# Designing a nanobody against a dioxygenase ferredoxin subunit

The target was the bifunctional 3-phenylpropionate/cinnamic acid dioxygenase ferredoxin subunit from Actinomycetes.

Target sequence: MIPVCRIDDLPEGEAVRITVDDHTPAIAVFHAEDGGFYAVDDLCSHQDASLSEGYVEGCLVECPLHAALFDLRTGAATCLPARRPVRTHEVAVIDGVLHVRPAVREDAVA

Starting nanobody, numbered sequentially along the chain: QVQLVESGGGSVQAGGSLRLSCAASGYTDSINRMGWFRQAPGKEREGVAALNPRTGSTYYADSVKGRFTVSLDNAKNTVYLQMNSLKPEDTALYYCAAALYAPRLTIDTESYLYWGQGTQVTVSA

Predicted structure:
């Protein structure tokens, strides 16, 4: 798992973008309003937009470009214009530090 | 993981100069802060300087301001600490540190999750 930051450094409603490399989708890590931490692919599945720059309301994030809403817990698109989900990633808090485990890409299997 | 490797430590007479380097690898595009820290024998680790790699903004501890300069070579993912007018009280083990996220430019050790092994700087009177 990748250590991201201390939980005290990421207030509720805030997000951080993690870039692994130029060939891998960036990960957006959120402190949602339910007190939980969630991670999804940063690229909005509807348009080229960063979800880490979106507006957080409850456990939803609004894409900054087109008001598409995604459920941070599941990655599900919750209303039009978005129809496709975003991928979720495992998160954990260990000794006050937020960690993320990037999900394995299924389409990389031969 | 972010890996940090310091170099450039050594022994120098008071009034001399040294330049420390910190080569970063791993999630380097995600690094939001780079910092230099030091620990003298019997003392707590203290912050020396910090840099925001994206903006170039810097912050210095009062004890080194005007004598030390932190800089970045983005092409090499390398942060430098230029130490001029060195004093015996600058003798310490110097650490490079990185944070993937911190909301402000800080030299607070708690915000830095990635640390190098340290390089020794010894300043003789």
């Amino acid at each position: 798992m990748i250590p991201v930051c201390r939980i005290d450094d990421l207030p509720e409603g805030e997000a951080v973008r993690i870039t692994v490399d130029d060939h891998t989708p960036a990960i957006a890590v959120f402190h949602a309003e339910d007190g939980g931490f969630y991670a999804v692919d940063d690229l909005c599945s509807h348009q080229d937009a960063s979800l880490s720059e979106g507006y957080v309301e409850g456990c939803l994030v609004e894409c900054p470009l087109h008001a598409a809403l995604f459920d941070l817990r599941t990655g599900a698109a919750t209303c039009l214009p978005a129809r496709r989900p975003v991928r979720t990633h495992e998160v954990a808090v260990i000794d006050g530090v937020l960690h993320v485990r990037p999900a394995v890409r299924e389409d990389a299997v031969a | 993981q972010v890996q940090l490797v310091e170099s450039g430590g050594g022994s120098v007479q008071a009034g001399g100069s040294l330049r420390l380097s910190c080569a970063a690898s791993g999630y380097t595009d995600s690094i939001n802060r780079m910092g230099w820290f030091r620990q003298a024998p019997g003392k707590e680790r203290e912050g020396v300087a910090a840099l925001n790699p994206r903006t170039g903004s810097t912050y210095y501890a009062d004890s080194v301001k005007g004598r030390f300069t932190v800089s970045l070579d983005n092409a090499k993912n390398t942060v430098y600490l230029q130490m001029n007018s060195l004093k015996p009280e600058d003798t310490a083990l110097y650490y490079c540190a990185a944070a993937l996220y911190a909301p402000r430019l800080t030299i607070d050790t708690e915000s830095y999750l990635y640390w190098g092994q340290g390089t020794q700087v010894t300043v003789s009177a």

All structures and outcomes here came from computing and scoring models of the complex, and none was measured.

## Step 1: S30R and P103V

The starting design was the first reference for comparison. In S30→R + P103→V, the CDR1 serine had hydrogen-bonded to the backbone of target T19, and the CDR3 proline had rested against target D9.

The variant scored below the reference. It had no reliable binding pose, and either change could have been responsible.

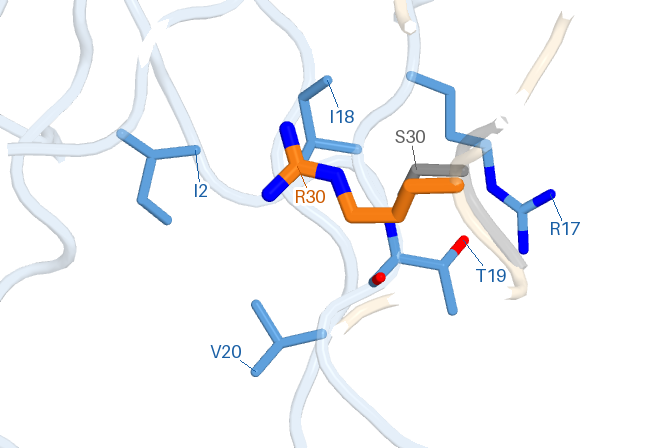
S30→R near target I18, T19 and V20, overlaid on the reference pose, with the old side chain gray, the new one orange and target residues blue. Dashes in these pictures mark polar contacts in a single prediction; only those that persist from model to model count as bonds in the text.

## Step 2: P103A

P103→A changed only the proline beside target D9.

This was predicted to be damaging, and the model gave no dependable pose. Proline restricts the backbone, so it may have held CDR3 in a shape that suited the target.

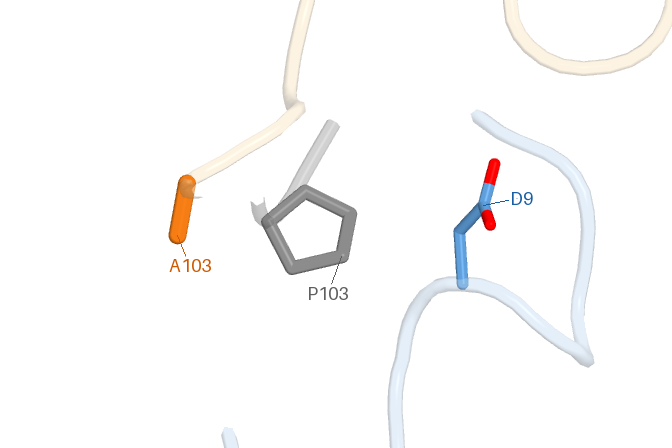
P103→A beside target D9, overlaid on the reference pose.

## Step 3: S111Y

S111→Y replaced a CDR3 serine that hydrogen-bonded to target D9.

The result was inferior by the score, with its placement uncertain. Tyrosine also has a hydroxyl, but its rigid ring may have fitted poorly beside the target's carboxylate.

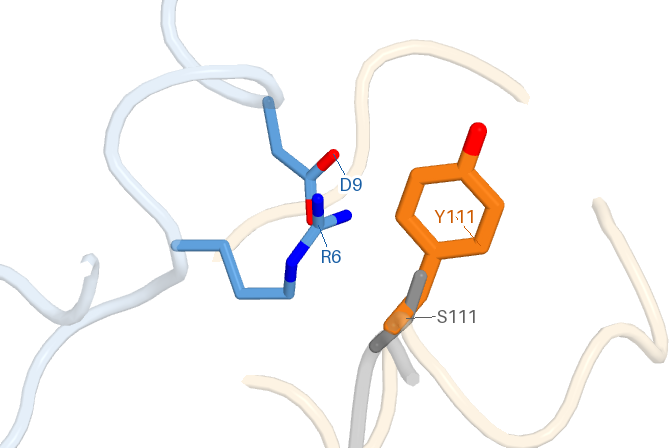
S111→Y with target R6 and D9.

## Step 4: Y101I

Y101→I altered a CDR3 tyrosine lying against target C5, D9, L10 and V16.

It scored below the reference and did not dock convincingly. The shorter, branched isoleucine probably could not cover this mostly nonpolar patch as the ring had.

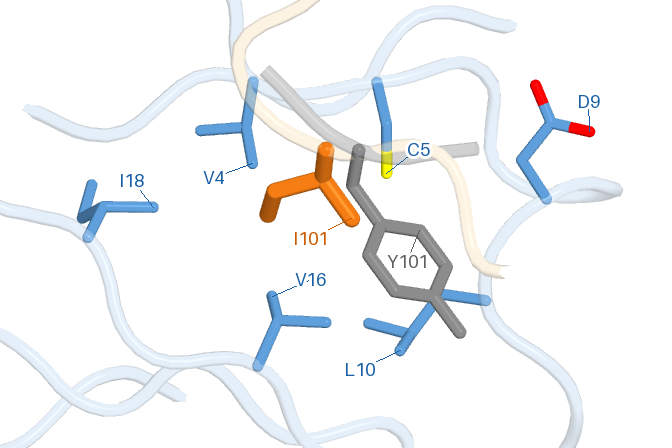
Y101→I among target C5, D9, L10 and V16.

## Step 5: Y114W

Y114→W enlarged a CDR3 residue that both leaned on target P3 and hydrogen-bonded to its backbone.

The change was predicted to be damaging, and no trustworthy pose emerged. Tryptophan remains aromatic but lacks the hydroxyl, suggesting that a ring alone was insufficient here.

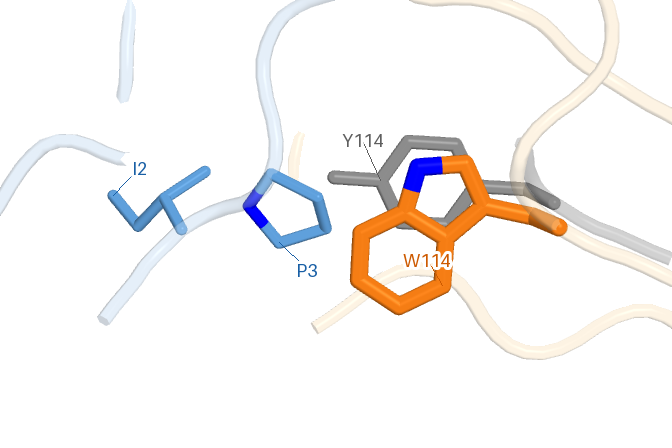
Y114→W beside target I2 and P3.

## Step 6: D29S and L100N

D29→S + L100→N involved two loops. In CDR1, D29 touched target T19 and sat near the similarly charged target D22. In CDR3, L100 lay against target V4 and I18.

The pair was inferior by the score and left the pose unresolved. Placing a polar amide against hydrophobic side chains was the likelier problem, although L100→N was not tested alone.

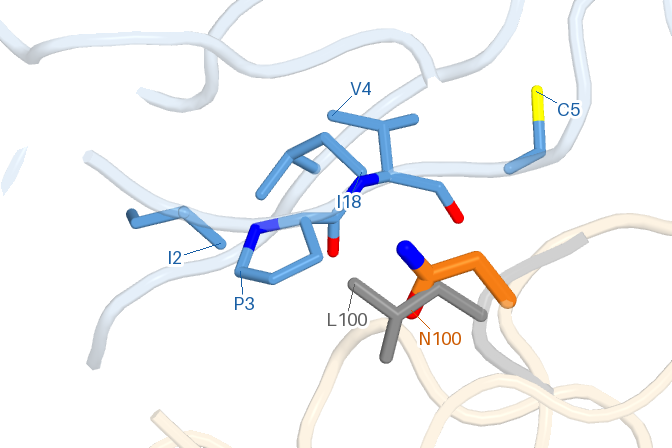
L100→N near target V4 and I18, overlaid on the reference pose.

## Step 7: A99V

A99→V added bulk to a CDR3 alanine that had no consistent contact with the target.

The variant scored far above the reference and took its place. V99 itself only grazed target V4 and C5, but binder L100 and Y101 now formed backbone-to-backbone hydrogen bonds with target V4. Meanwhile, target D9 lost its packing with binder Y101 and its hydrogen bond with binder S111.

Valine favors an extended backbone, so it may have helped CDR3 pair with the target's strand, a gain that apparently outweighed those losses.

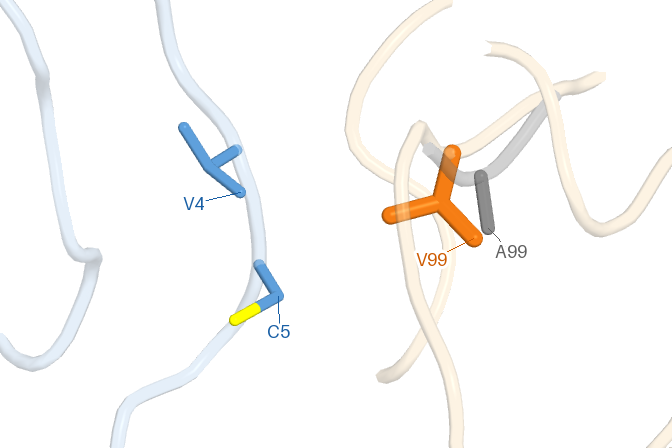
A99→V next to target V4 and C5.

## Step 8: L113Q

L113→Q changed a CDR3 leucine nestled against target P3, V4, C5 and V97.

This was predicted to be severely damaging, and the complex could not be modelled with confidence. Glutamine is similar in size, but this nonpolar patch probably offered its amide little to replace hydrogen bonds with water.

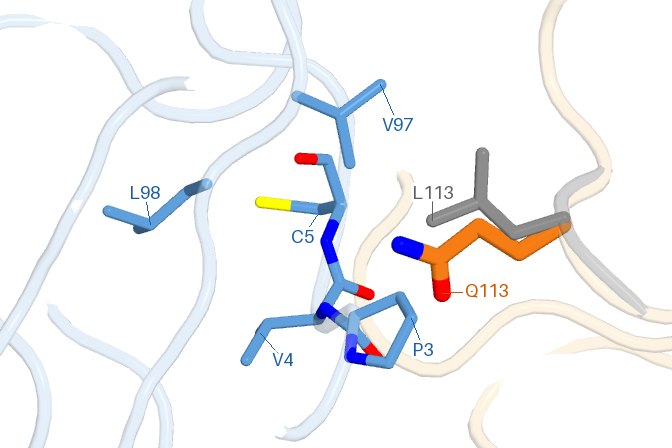
L113→Q by target P3, V4, C5 and V97, overlaid on the reference pose.

## Step 9: Y27M and S111R

In Y27→M + S111→R, the CDR1 tyrosine had lain against target I2 and V20, while the serine by now only brushed target R6 and D9.

The combination was superior by the score and became the reference. M27 kept the same hydrophobic partners. R111 packed against target R6 and D9 and formed a salt bridge with D9, despite the nearby positive charge of R6. That bridge was a plausible source of the gain, but methionine may also have contributed.

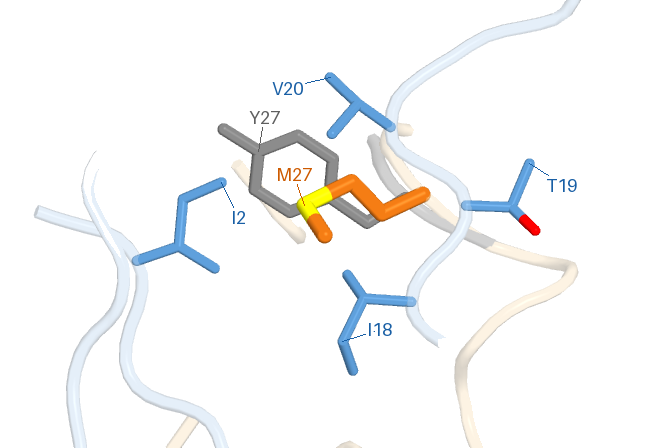
Y27→M with target I2 and V20.

## Step 10: D29T, S30E, P103H and R111S

This step combined D29→T + S30→E + P103→H + R111→S. Beforehand, D29 sat near target D22, S30 bonded to the backbone of target T19, P103 touched target D9, and R111 made the salt bridge to D9.

The variant scored below the reference. T29 made no lasting contact, while E30 packed against target I18 and T19 and hydrogen-bonded to T19. H103 touched target P11 and bonded to target E14 and the backbone of D9. S111 hydrogen-bonded to target D9. Elsewhere, binder V99, Y101 and A102 gained contacts with target C5, E14 and D9, respectively.

Losing the proline and the salt bridge may have outweighed all these additions, though the effects could not be separated.

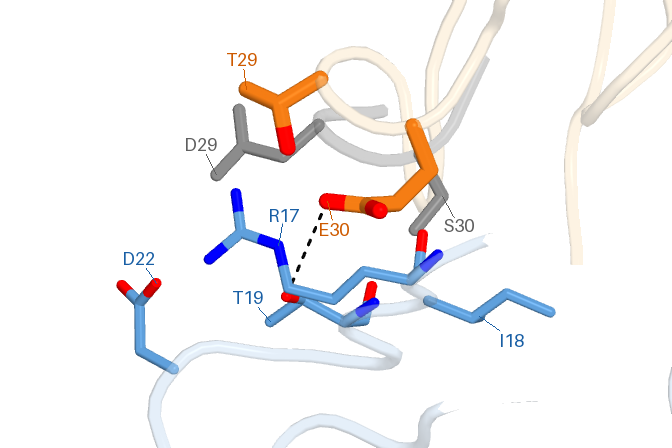
S30→E and D29→T near target I18, T19 and D22.

## Step 11: R111K

R111→K exchanged the arginine that bridged to target D9 and lay close to target R6.

The swap was predicted to be tolerated, scoring about level with the reference, and arginine stayed. K111 formed salt bridges with target D8 and D9. A positive charge on a long, flexible side chain seemed to matter more than which residue supplied it.

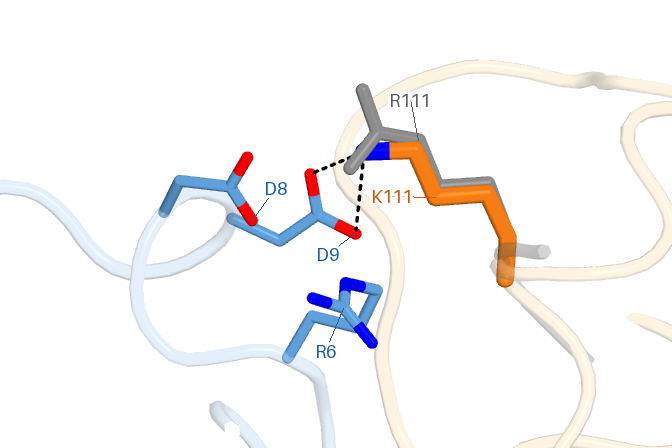
R111→K with target R6, D8 and D9.

## Step 12: P103W

P103→W put a large aromatic residue in place of the proline touching target D9.

It was far inferior by the score. W103 packed against target D9, P11 and E14 and made a backbone hydrogen bond to D9, so the contacts did not explain the drop. As with alanine, losing proline's constraint on the loop was a possible cause.

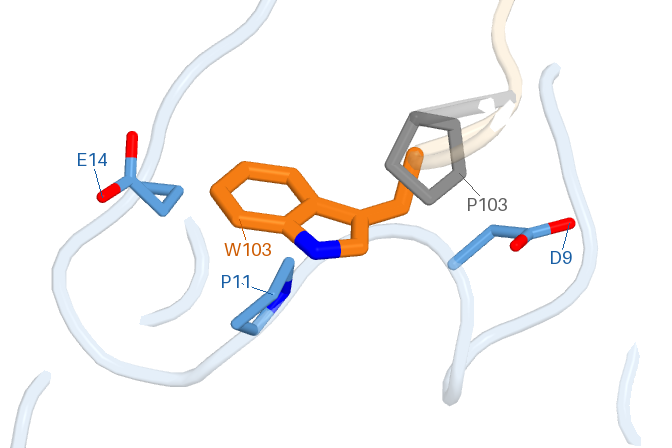
P103→W with target D9, P11 and E14.

## Step 13: S30P and Y114W

S30→P + Y114→W replaced residues that hydrogen-bonded to the target backbone, at T19 and P3 respectively.

Together they scored far below the reference. Both bonds disappeared: P30 had no persistent contact, and W114 merely rested on target P3. Binder D29 gained packing and a hydrogen bond with target T19, but binder M27 lost target I2 and V20. Proline may have reshaped CDR1, adding to the cost tryptophan had shown alone in step 5.

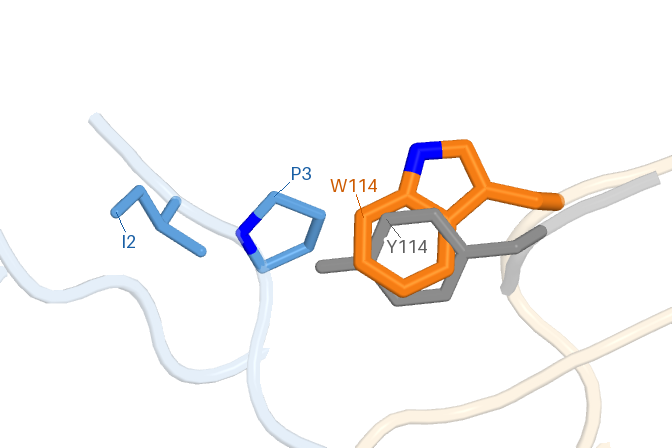
Y114→W with target I2 and P3.

## Step 14: Y101D, E110P, R111K and L113F

Y101→D + E110→P + R111→K + L113→F all fell in CDR3. Y101 had paired with the backbone of target V4 and covered target C5 and V16. E110 had skimmed target R6, R111 had bridged to target D9, and L113 had filled the patch around target P3 and V97.

The set was predicted to be highly damaging and yielded no credible pose. Lysine had been tolerated alone, so suspicion fell on the others: an acid on a nonpolar surface, a new backbone constraint, and a bulkier ring in leucine's place.

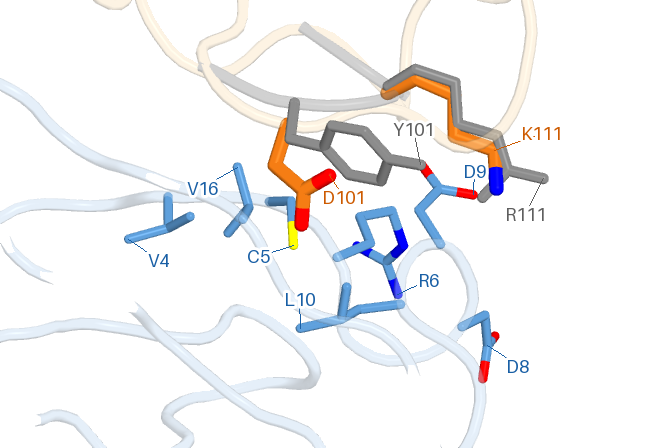
Y101→D and R111→K near target C5, D8, D9 and V16, overlaid on the reference pose.

## Step 15: D29S, N32H, A102L and R104T

D29→S + N32→H + A102→L + R104→T altered residues with little direct contact. D29 sat near the negative charge of target D22, A102 just reached target D9, and N32 and R104 had no regular target partners.

The variant scored above the reference and replaced it, with all four changes carried forward. S29 lightly touched target T19, L102 packed against target D9, and H32 and T104 still made no consistent contact. Binder R111 was also no longer close to target R6. Reduced charge repulsion and added packing could both have helped, but no single change could be credited.

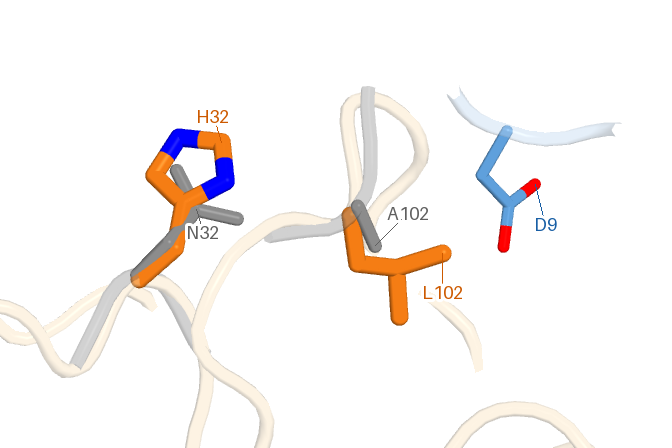
A102→L and N32→H, shown with target D9.

## Step 16: V99I and Y114K

In V99→I + Y114→K, the valine had grazed target V4 and C5, and the tyrosine had packed and hydrogen-bonded at target P3.

This pair was far inferior by the score, with no well-defined pose. Lysine removed both ring and hydroxyl, making it the stronger suspect, but isoleucine might also have crowded the backbone pairing.

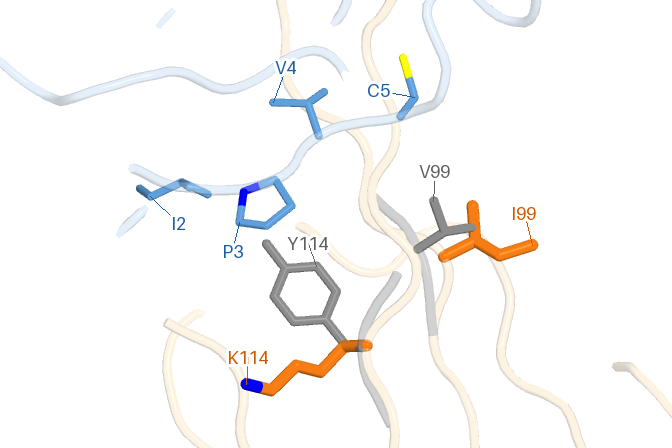
V99→I and Y114→K near target P3, V4 and C5, overlaid on the reference pose.

## Step 17: S29A

S29→A removed the hydroxyl from a residue in slight contact with target T19.

The score was essentially unchanged, and serine was kept. A29 had no stable contact, suggesting that the hydroxyl had contributed little.

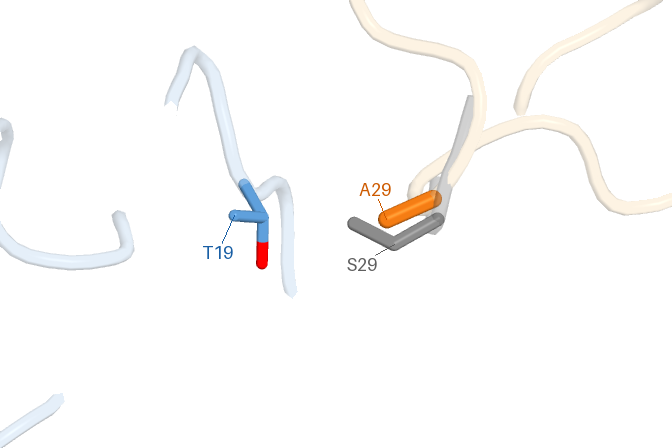
S29→A near target T19.

## Step 18: L113G

L113→G removed the side chain lying against target P3, V4, C5 and V97.

The variant scored far below the reference. G113 made no sustained contact, and the nanobody adopted a different pose. Together with the glutamine result, this suggested that leucine's hydrophobic bulk anchored the binding mode.

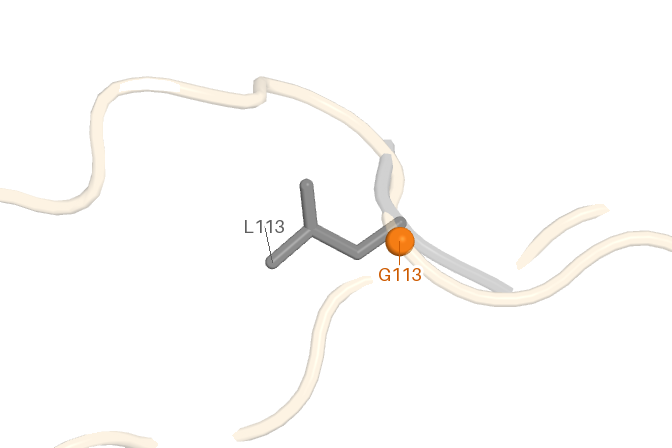
L113→G, with the earlier binder overlaid on the new pose and no target residue close enough to draw.

## The resulting design

The best design came from step 15 and carried Y27→M + D29→S + N32→H + A99→V + A102→L + R104→T + S111→R. It scored far above the start, with a confidently predicted interface.

Its sequence: QVQLVESGGGSVQAGGSLRLSCAASGMTSSIHRMGWFRQAPGKEREGVAALNPRTGSTYYADSVKGRFTVSLDNAKNTVYLQMNSLKPEDTALYYCAAVLYLPTLTIDTERYLYWGQGTQVTVSA

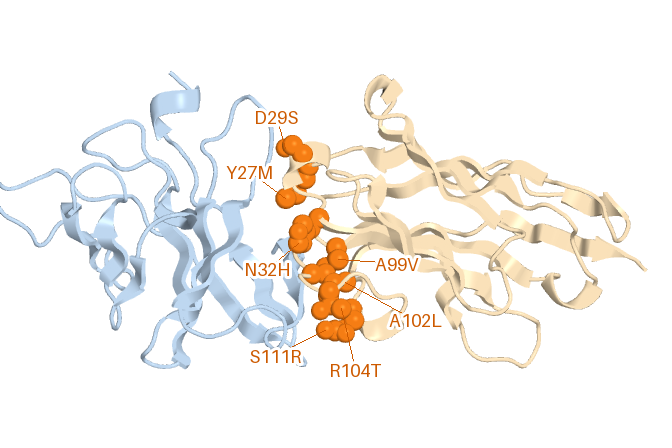
The final complex, with the target pale blue, the binder pale orange and side chains that differ from the start as orange spheres.

## What this target wants from a binder

The predictions favored a CDR3 that paired its backbone with target V4 through binder L100 and Y101, apparently helped by valine at 99. Nonpolar side chains surrounded that pairing: L100 on target V4 and I18, the Y101 ring over target C5, L10 and V16, and L113 on target P3, V4, C5 and V97. At binder 114 they favored tyrosine, which both packed on target P3 and bonded to its backbone.

Near target D9, the models preferred proline at binder 103 and accepted arginine or lysine at 111, with leucine at 102 adding packing. In CDR1, the best design kept a hydrophobic residue at 27 against target I2 and V20, serine at 30 for the backbone of target T19, and a small neutral residue at 29.

The predictions argued against polar replacements at the hydrophobic anchors, removing the side chain at binder 113, tyrosine at 111, and giving up binder Y101, P103 or Y114. Extra contacts did not make up for disturbing these favored residues.